# Reading a Nanobody's Interface with a TusA Family Sulfurtransferase

We start with a 122-residue nanobody lying against a helix and a neighbouring strand of its target, a TusA family sulfurtransferase from Alphaproteobacteria.

Target: MSAPLVIDARGLKCPLPVLRCEKALAGMAGTVALEVLADDPVARIDIPLLAQKRGLVCEMEESAGSGLRFVLRNGE

Starting nanobody: QVQLVESGGGLVQAGGSLRLSCAASGSISRIDAMGWYRQAPGKQRELVAVIIGGSKPHYADSVEGRSTISSDNAKNTVYLQLSSLKPEDTAVYYCNALPRNLDHPRLIVLYWGQGTQVTVSS

Computed backbone of the complex, before any changes:
Amino acid sequence: MSAPLVIDARGLKCPLPVLRCEKALAGMAGTVALEVLADDPVARIDIPLLAQKRGLVCEMEESAGSGLRFVLRNGE
Amino acid sequence: QVQLVESGGGLVQAGGSLRLSCAASGSISRIDAMGWYRQAPGKQRELVAVIIGGSKPHYADSVEGRSTISSDNAKNTVYLQLSSLKPEDTAVYYCNALPRNLDHPRLIVLYWGQGTQVTVSS
């Protein structure tokens, strides 16, 4: 069974987290499920903006410290 | 469910100042972030400034030192003070916001206003 695709962008600053996600999305066909880890505060708005541009649903969880975990996926 | 209304745009001479306002209304429980973007003719929309809860404001390099973003949480309103304006600041300025829905707290939806025109003449 394959693991979900995870982009670990912790330690990266705007625009690098978004650029990593865009590269991964360009390599995907059909069903999208992308997990993104980030700790740049700007990612809180930049990642949702990317999802909106691509028509993806965006979910976010906060972790201890400043960590953020996003899930970008197709809508149902 | 959330509406954003920008105001404060207009025509101003180079070296001048403007204060833009963006008021959020509708089904609002909490706003995690609010910001300003701009789009000049023939260019892509670009970040100007953003307020993110729990962090210092972030500014694009092109406006650093010439802009201040602030908020009035009681009014769900964000402001952008622009000073030392240049003709290259001419653009439509858009407000956006990331409200949180308590019924679906992990779901993130980004909302935009309709924009307000800023024109800086030489």

Numbering is sequential along each chain, with no antibody scheme. The nanobody's CDR2 covers the target's Pro41 and Val42, while CDR3 and the framework meet its Ile45, Pro48 and Leu49. CDR3 also makes backbone hydrogen bonds to the target strand at Cys58 and Met60.

Nothing here is measured: the structures are computed, and each outcome comes from comparing modelled interfaces. Every mutant is built on, and judged against, the best design so far, called the reference. Changes are always in the nanobody.

## 1. Positions 50 and 108

Q: We change valine 50 to aspartate and isoleucine 108 to aspartate. Val50 touches the target's Ile45, and Ile108 its Pro48, Cys58 and Met60. Going by predicted binding, would we regret ordering this?

A: Probably; it gets far worse, and no reliable pose emerges. Burying charges against nonpolar surfaces is the likely cost.

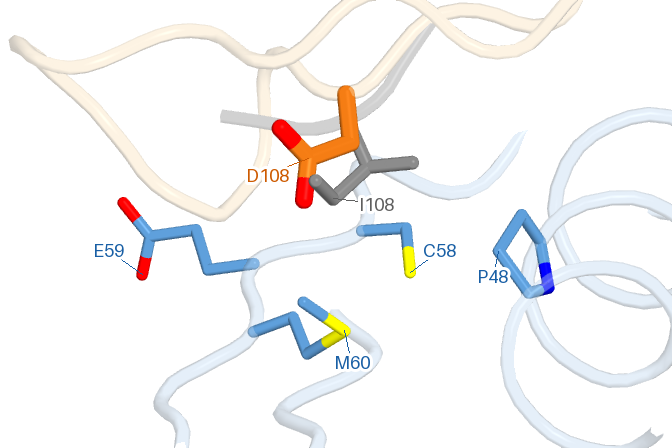
Isoleucine 108 to aspartate, overlaid on the earlier pose near Pro48, Cys58 and Met60, with the old side chain gray, the new orange and target residues blue. Each close-up shows one of several predicted models, with close polar atoms joined by dashes; the text follows the consensus of the predictions, so the two can differ.

## 2. Positions 106 and 110

Q: Take arginine 106 to histidine and leucine 110 to asparagine. Arg106 forms a salt bridge with the target's Glu61; Leu110 rests on its Ile45 and Leu49. Would the modelled grip loosen?

A: Yes, greatly. The placement becomes uncertain, perhaps because a charge pair and hydrophobic packing are sacrificed together.

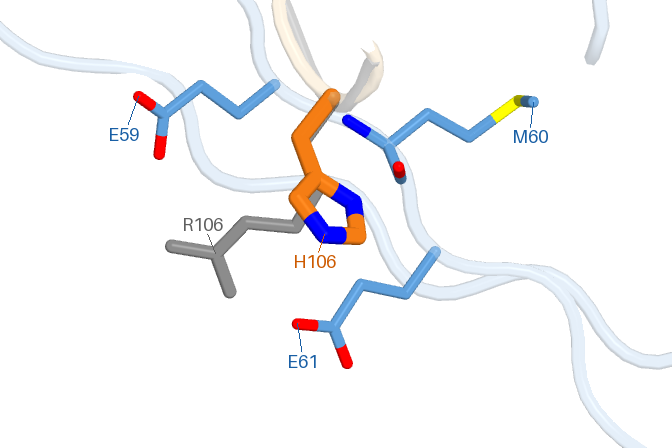
Arginine 106 to histidine, beside target Glu59, Met60 and Glu61.

## 3. Positions 102 and 108

Q: Next come leucine 102 to proline and isoleucine 108 to valine. Leu102 has no lasting contact; Ile108 sits against the target's Pro48, Cys58 and Met60. Briefly, the effect on predicted binding?

A: It improves, and this becomes the reference. Val108 keeps the same partners, and Pro102 stays off the target. Proline may stiffen the loop, or valine may fit more comfortably; the contacts cannot say.

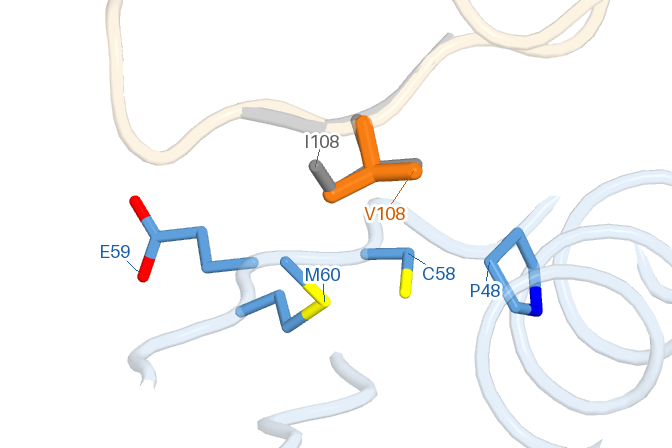
Isoleucine 108 to valine, among target Pro48, Cys58 and Met60.

## 4. Positions 106 and 108

Q: Consider arginine 106 to lysine and valine 108 to tyrosine, altering the bridge to target Glu61 and the packing by target Pro48. Is predicted binding unchanged?

A: No, it goes down. Lys106 keeps the bridge. Tyr108 hydrogen-bonds to the target's Arg44 but loses packing on its Cys58, so the ring may suit this niche poorly.

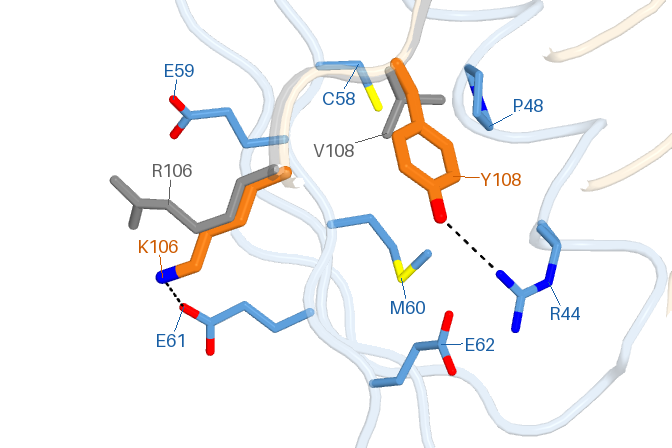
Valine 108 to tyrosine and arginine 106 to lysine, near target Arg44, Cys58 and Glu61.

## 5. Positions 98 and 107

Q: Now try leucine 98 to glycine and leucine 107 to arginine. Leu98 lies on the target's Arg44 and Pro48; Leu107 only grazes its strand. Would the prediction make us regret this order?

A: Probably; binding looks far weaker. Arg107 gains a salt bridge to target Glu59, but Gly98 loses hold and the pose shifts. The new bridge apparently cannot replace the missing packing.

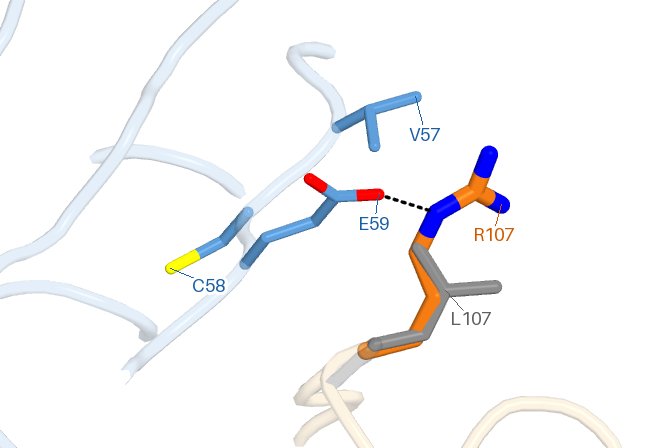
Leucine 107 to arginine, beside target Val57 and Glu59.

## 6. Positions 52 and 96

Q: We change isoleucine 52 to lysine and asparagine 96 to proline. Ile52 covers the target's Pro41, Val42 and Arg44; Asn96 brushes its Ile45. Is the nanobody expected to lose grip?

A: Yes, severely. Pro96 packs on target Ile45, but Lys52 retains only Arg44, a fellow positive charge. Repulsion and lost packing are plausible causes, as is backbone strain from proline.

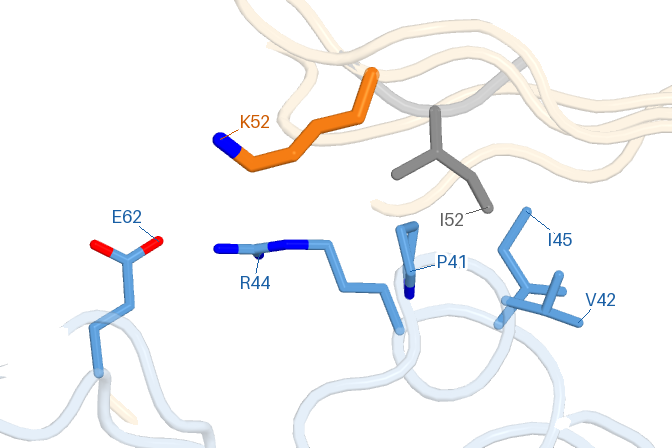
Isoleucine 52 to lysine, near target Pro41, Val42 and Arg44.

## 7. Positions 55 and 58

Q: Take serine 55 to threonine and histidine 58 to serine, where the old residues touch target Pro41 and Val42, respectively. In short, what happens to computed binding?

A: Little, so the reference stays. Both contacts fade, while the nanobody's Tyr37 and Leu47 pick up new ones that may compensate.

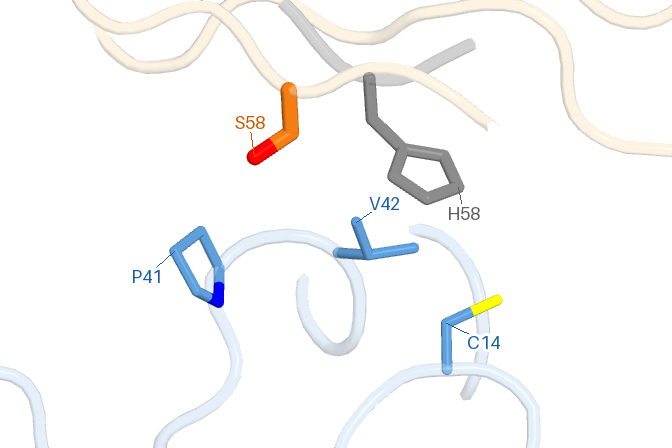
Histidine 58 to serine, near target Pro41 and Val42.

## 8. Positions 100 and 106

Q: Consider arginine 100 to methionine and arginine 106 to valine. Arg100 sits near the target's like-charged Arg44, and Arg106 pairs with its Glu61. Does predicted binding hold steady?

A: No, it falls sharply. Met100 makes no stable contact; Val106 keeps the backbone bond but loses the salt bridge. Any relief from repulsion seems to be outweighed.

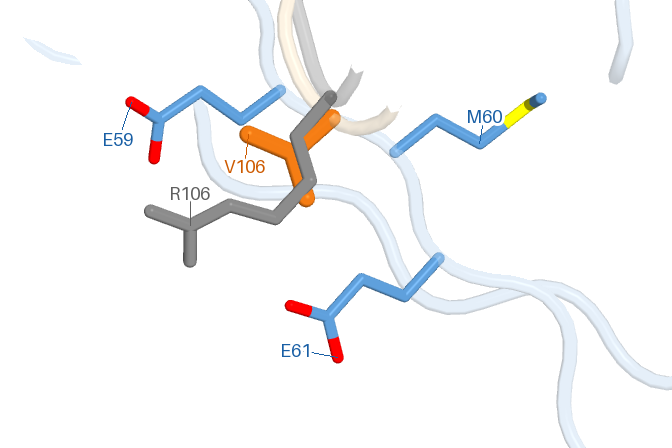
Arginine 106 to valine, against target Glu59, Met60 and Glu61.

## 9. Positions 50 and 110

Q: Next are valine 50 to proline and leucine 110 to arginine. Both old residues touch the target's Ile45, and Leu110 also its Leu49. On modelled binding, a regrettable order?

A: Probably; it is much worse, with no dependable pose. Proline may distort the nanobody's strand, and arginine brings charge to a greasy patch.

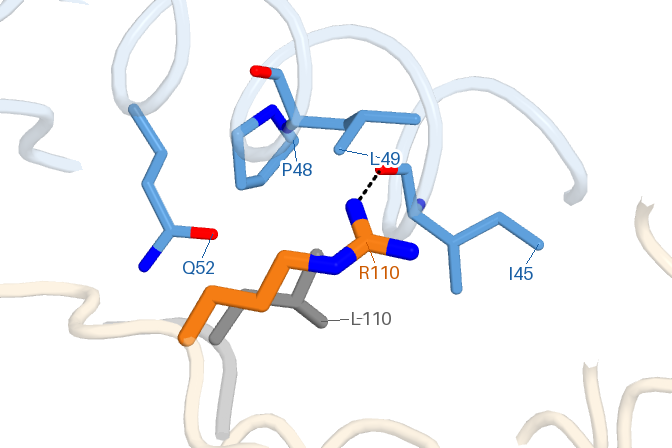
Leucine 110 to arginine, near target Ile45, Leu49 and Gln52.

## 10. Positions 96 and 108

Q: Try asparagine 96 to phenylalanine and valine 108 to leucine. Asn96 skims the target's Ile45; Val108 nestles by its Pro48, Cys58 and Met60. Would the predicted grip slacken?

A: No, it stays about the same, and we keep the reference. Phe96 packs on target Ile45 and Leu108 also reaches target Phe70. Extra contact need not bring a gain.

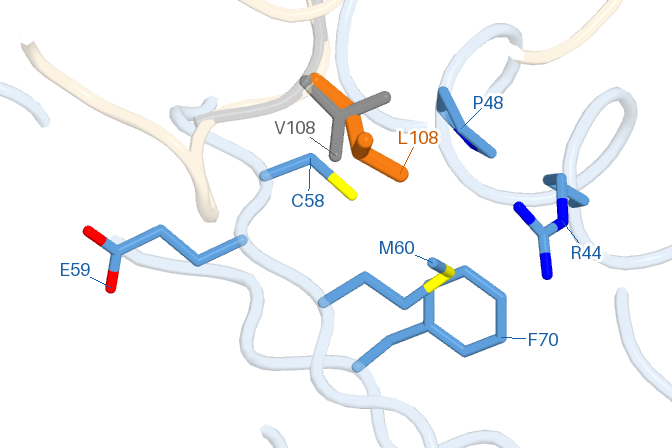
Valine 108 to leucine, among target Pro48, Met60 and Phe70.

## 11. Positions 98 and 107

Q: We change leucine 98 to glutamate and leucine 107 to glycine. Leu98 rests on the target's Arg44 and Pro48, while Leu107 hardly meets its strand. Briefly, the binding forecast?

A: Greatly impaired, with no trustworthy placement. Glutamate probably replaces nonpolar packing poorly, and glycine may loosen the loop.

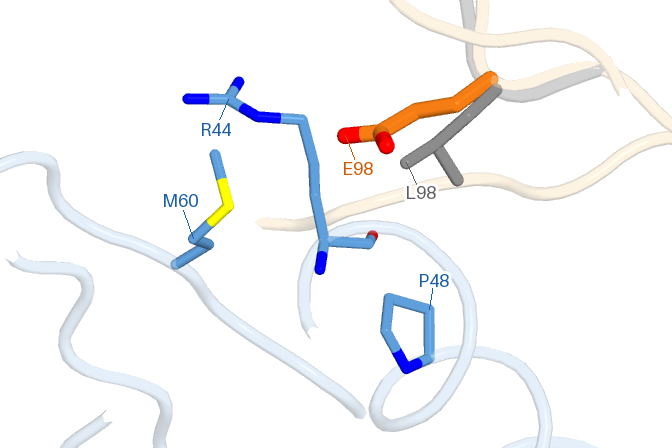
Leucine 98 to glutamate, overlaid on the earlier pose near target Arg44 and Pro48.

## 12. Positions 32 and 107

Q: Take aspartate 32 to isoleucine and leucine 107 to asparagine. Asp32, in CDR1, forms a salt bridge with the target's Arg44; Leu107 skirts its strand. Is computed binding left unchanged?

A: No, it declines. Ile32 touches target Met60 instead, and Asn107 remains marginal. Losing the charge partner for Arg44 is a likely cause.

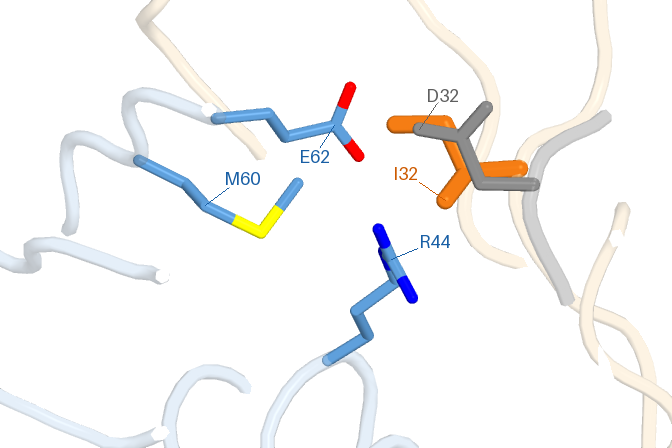
Aspartate 32 to isoleucine, near target Arg44 and Met60.

## 13. Positions 58 and 99

Q: Now come histidine 58 to tyrosine and proline 99 to valine. His58 touches the target's Val42; Pro99 has no persistent partner. Would predicted binding give us cause for regret?

A: No, it improves, and this becomes the reference. Tyr58 packs on target Pro41, while Val99 stays clear. The nanobody's Ala33 gains target Arg44, and its Tyr37 gains Ile45 and Asp46. Aromatic rings pack well on proline, though valine could also help by reshaping CDR3.

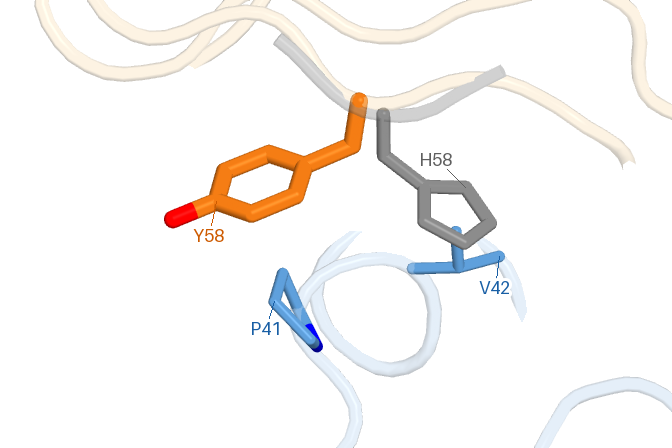
Histidine 58 to tyrosine near target Pro41 and Val42, with the earlier nanobody overlaid on the mutant's pose.

## 14. Positions 96 and 110

Q: Consider asparagine 96 to glutamine and leucine 110 to serine. Asn96 grazes the target's Ile45; Leu110 covers its Ile45 and Leu49. Would this mutant lose its modelled grip?

A: Yes, much of it. Gln96 still only grazes. Ser110 keeps a backbone hydrogen bond to target Gln52 but loses the packing, probably the main cost. The nanobody's Trp112 also loses its bond to Gln52.

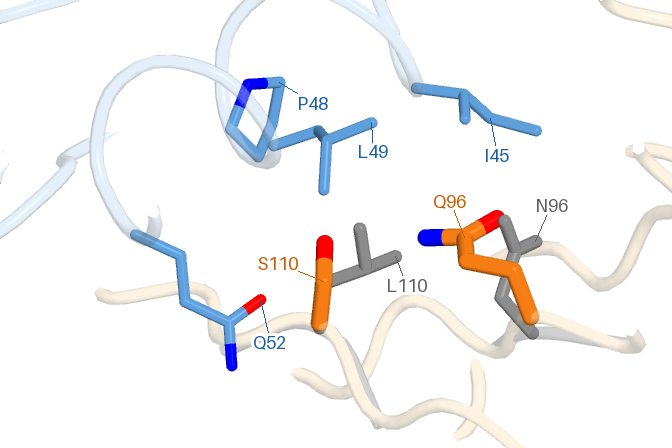
Leucine 110 to serine and asparagine 96 to glutamine, near target Ile45, Leu49 and Gln52.

## 15. Positions 103 and 104

Q: Try aspartate 103 to glycine and histidine 104 to arginine, where neither old residue holds a contact. The predicted effect?

A: Negligible, so the reference stands. Gly103 stays clear; Arg104 bridges to the target's Glu59 but approaches its Arg73. Attraction and repulsion may cancel.

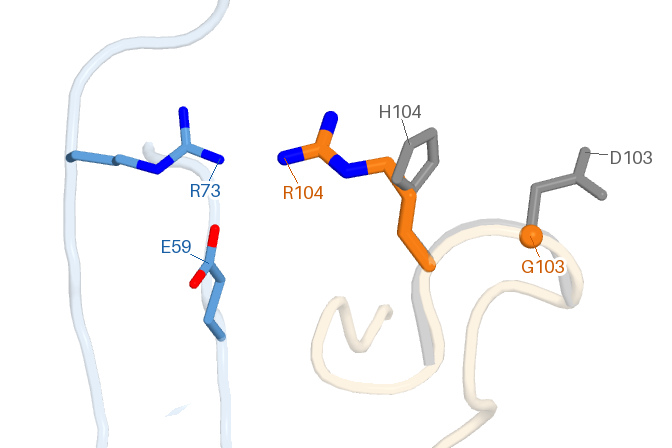
Histidine 104 to arginine and aspartate 103 to glycine, near target Glu59 and Arg73.

## 16. Positions 50 and 58

Q: We change valine 50 to phenylalanine and tyrosine 58 to serine. The old residues touch target Ile45 and Pro41, respectively. Is expected binding unchanged?

A: Yes, roughly, and the reference remains. Phe50 spreads over the target's Pro41, Val42 and Ile45 as Ser58 recedes. One ring may stand in for the other.

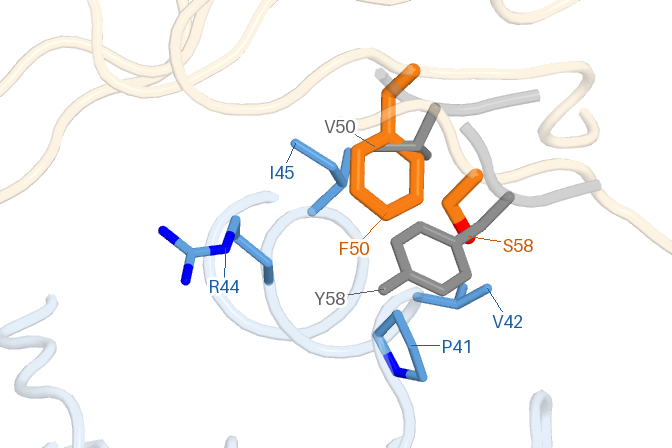
Valine 50 to phenylalanine and tyrosine 58 to serine, by target Pro41, Val42 and Ile45.

## 17. Positions 33 and 110

Q: Take alanine 33 to aspartate and leucine 110 to tyrosine. Ala33 touches the target's Arg44, and Leu110 its Ile45 and Leu49. Judging by the prediction, would we regret it?

A: Probably; binding gets far worse. Yet Asp33 bridges to target Arg44 and Tyr110 keeps leucine's partners. The nanobody's Leu98 loses Arg44, but the contacts do not explain so large a drop.

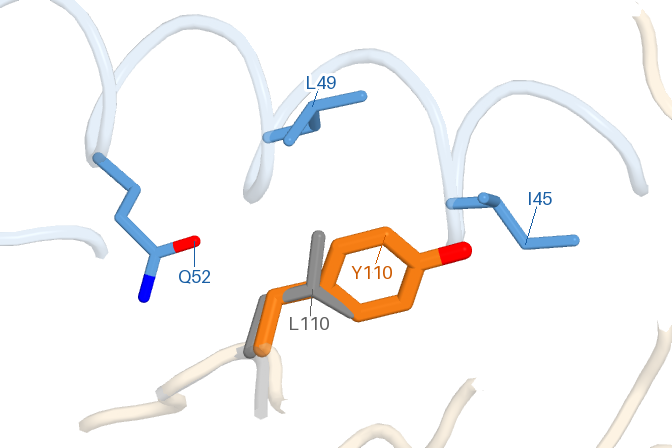
Leucine 110 to tyrosine, against target Ile45, Leu49 and Gln52.

## 18. Positions 98 and 107

Q: Leucine 98 to glutamate and leucine 107 to glycine return on the current reference. Here Leu98 touches the target's Arg44, Pro48 and Met60, and Leu107 its Glu59. Would the computed grip weaken?

A: Yes, greatly. Glu98 bridges to target Arg44 and touches Ile45 but abandons Pro48 and Met60, while Gly107 makes scant contact. Again, a charge pair seems poor payment for lost packing.

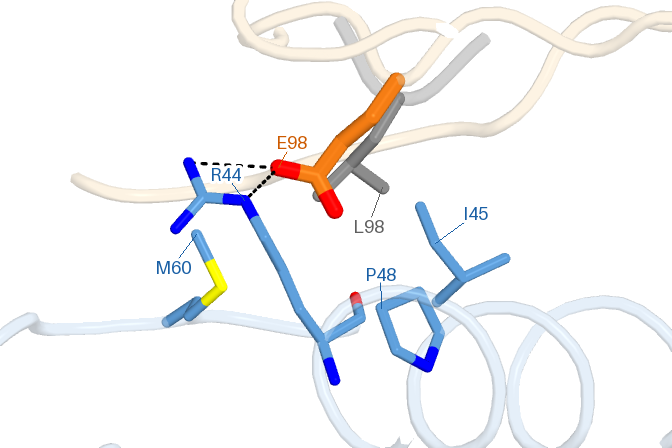
Leucine 98 to glutamate, among target Arg44, Ile45, Pro48 and Met60.

## 19. Positions 58 and 110

Q: Consider tyrosine 58 to tryptophan and leucine 110 to arginine. Tyr58 lies on the target's Pro41, and Leu110 on its Ile45 and Leu49. Briefly, what of predicted binding?

A: It is badly impaired. Trp58 moves to target Val42. Arg110 keeps leucine's partners and hydrogen-bonds to the backbone of target Ile45, but its charge probably sits poorly there.

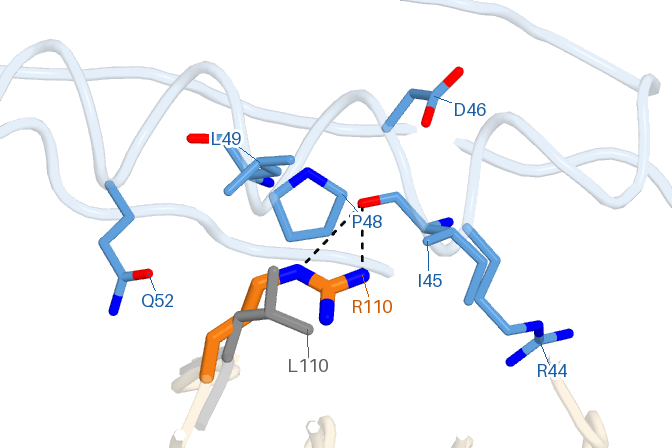
Leucine 110 to arginine, beside target Ile45, Leu49 and Gln52.

## What the target wants

The best design is mutant 13, predicted to bind far better than the start, with a confidently modelled interface. It carries histidine 58 to tyrosine, proline 99 to valine, leucine 102 to proline and isoleucine 108 to valine.

Final nanobody: QVQLVESGGGLVQAGGSLRLSCAASGSISRIDAMGWYRQAPGKQRELVAVIIGGSKPYYADSVEGRSTISSDNAKNTVYLQLSSLKPEDTAVYYCNALVRNPDHPRLVVLYWGQGTQVTVSS

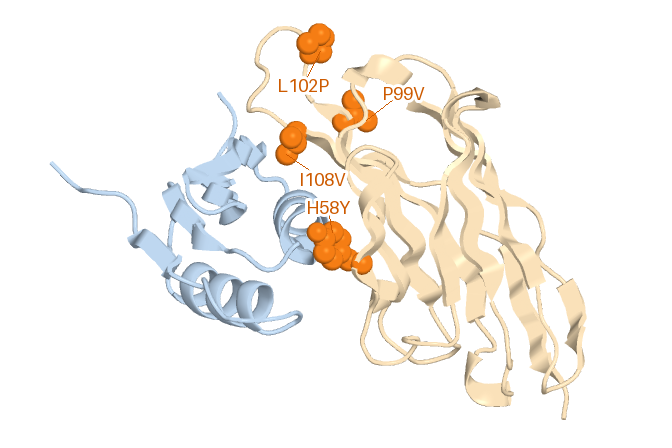
The final complex, with the target pale blue, the nanobody pale orange and side chains differing from the start as orange spheres.

Because changes come in pairs, each position's preference is an inference. The predictions favor nonpolar cover for the target's helix: leucines at nanobody positions 98 and 110, Ile52, a hydrophobic residue at 50, and a ring near target Pro41, as Tyr58 supplies. Framework Tyr37 and Trp112 contribute contacts but go untested.

Along the target's strand, they favor a modest aliphatic residue at 108, with CDR3's backbone hydrogen bonds intact. Charge suits the edges, where the nanobody's Asp32 meets target Arg44 and its Arg106 meets target Glu59 and Glu61.

They disfavor charged residues at 50, 52, 98, 108 or 110, tyrosine at 108, and giving up hydrophobic packing for a new salt bridge. Every mutant that replaces Leu98, Arg106, Leu107 or Leu110 is predicted to bind worse.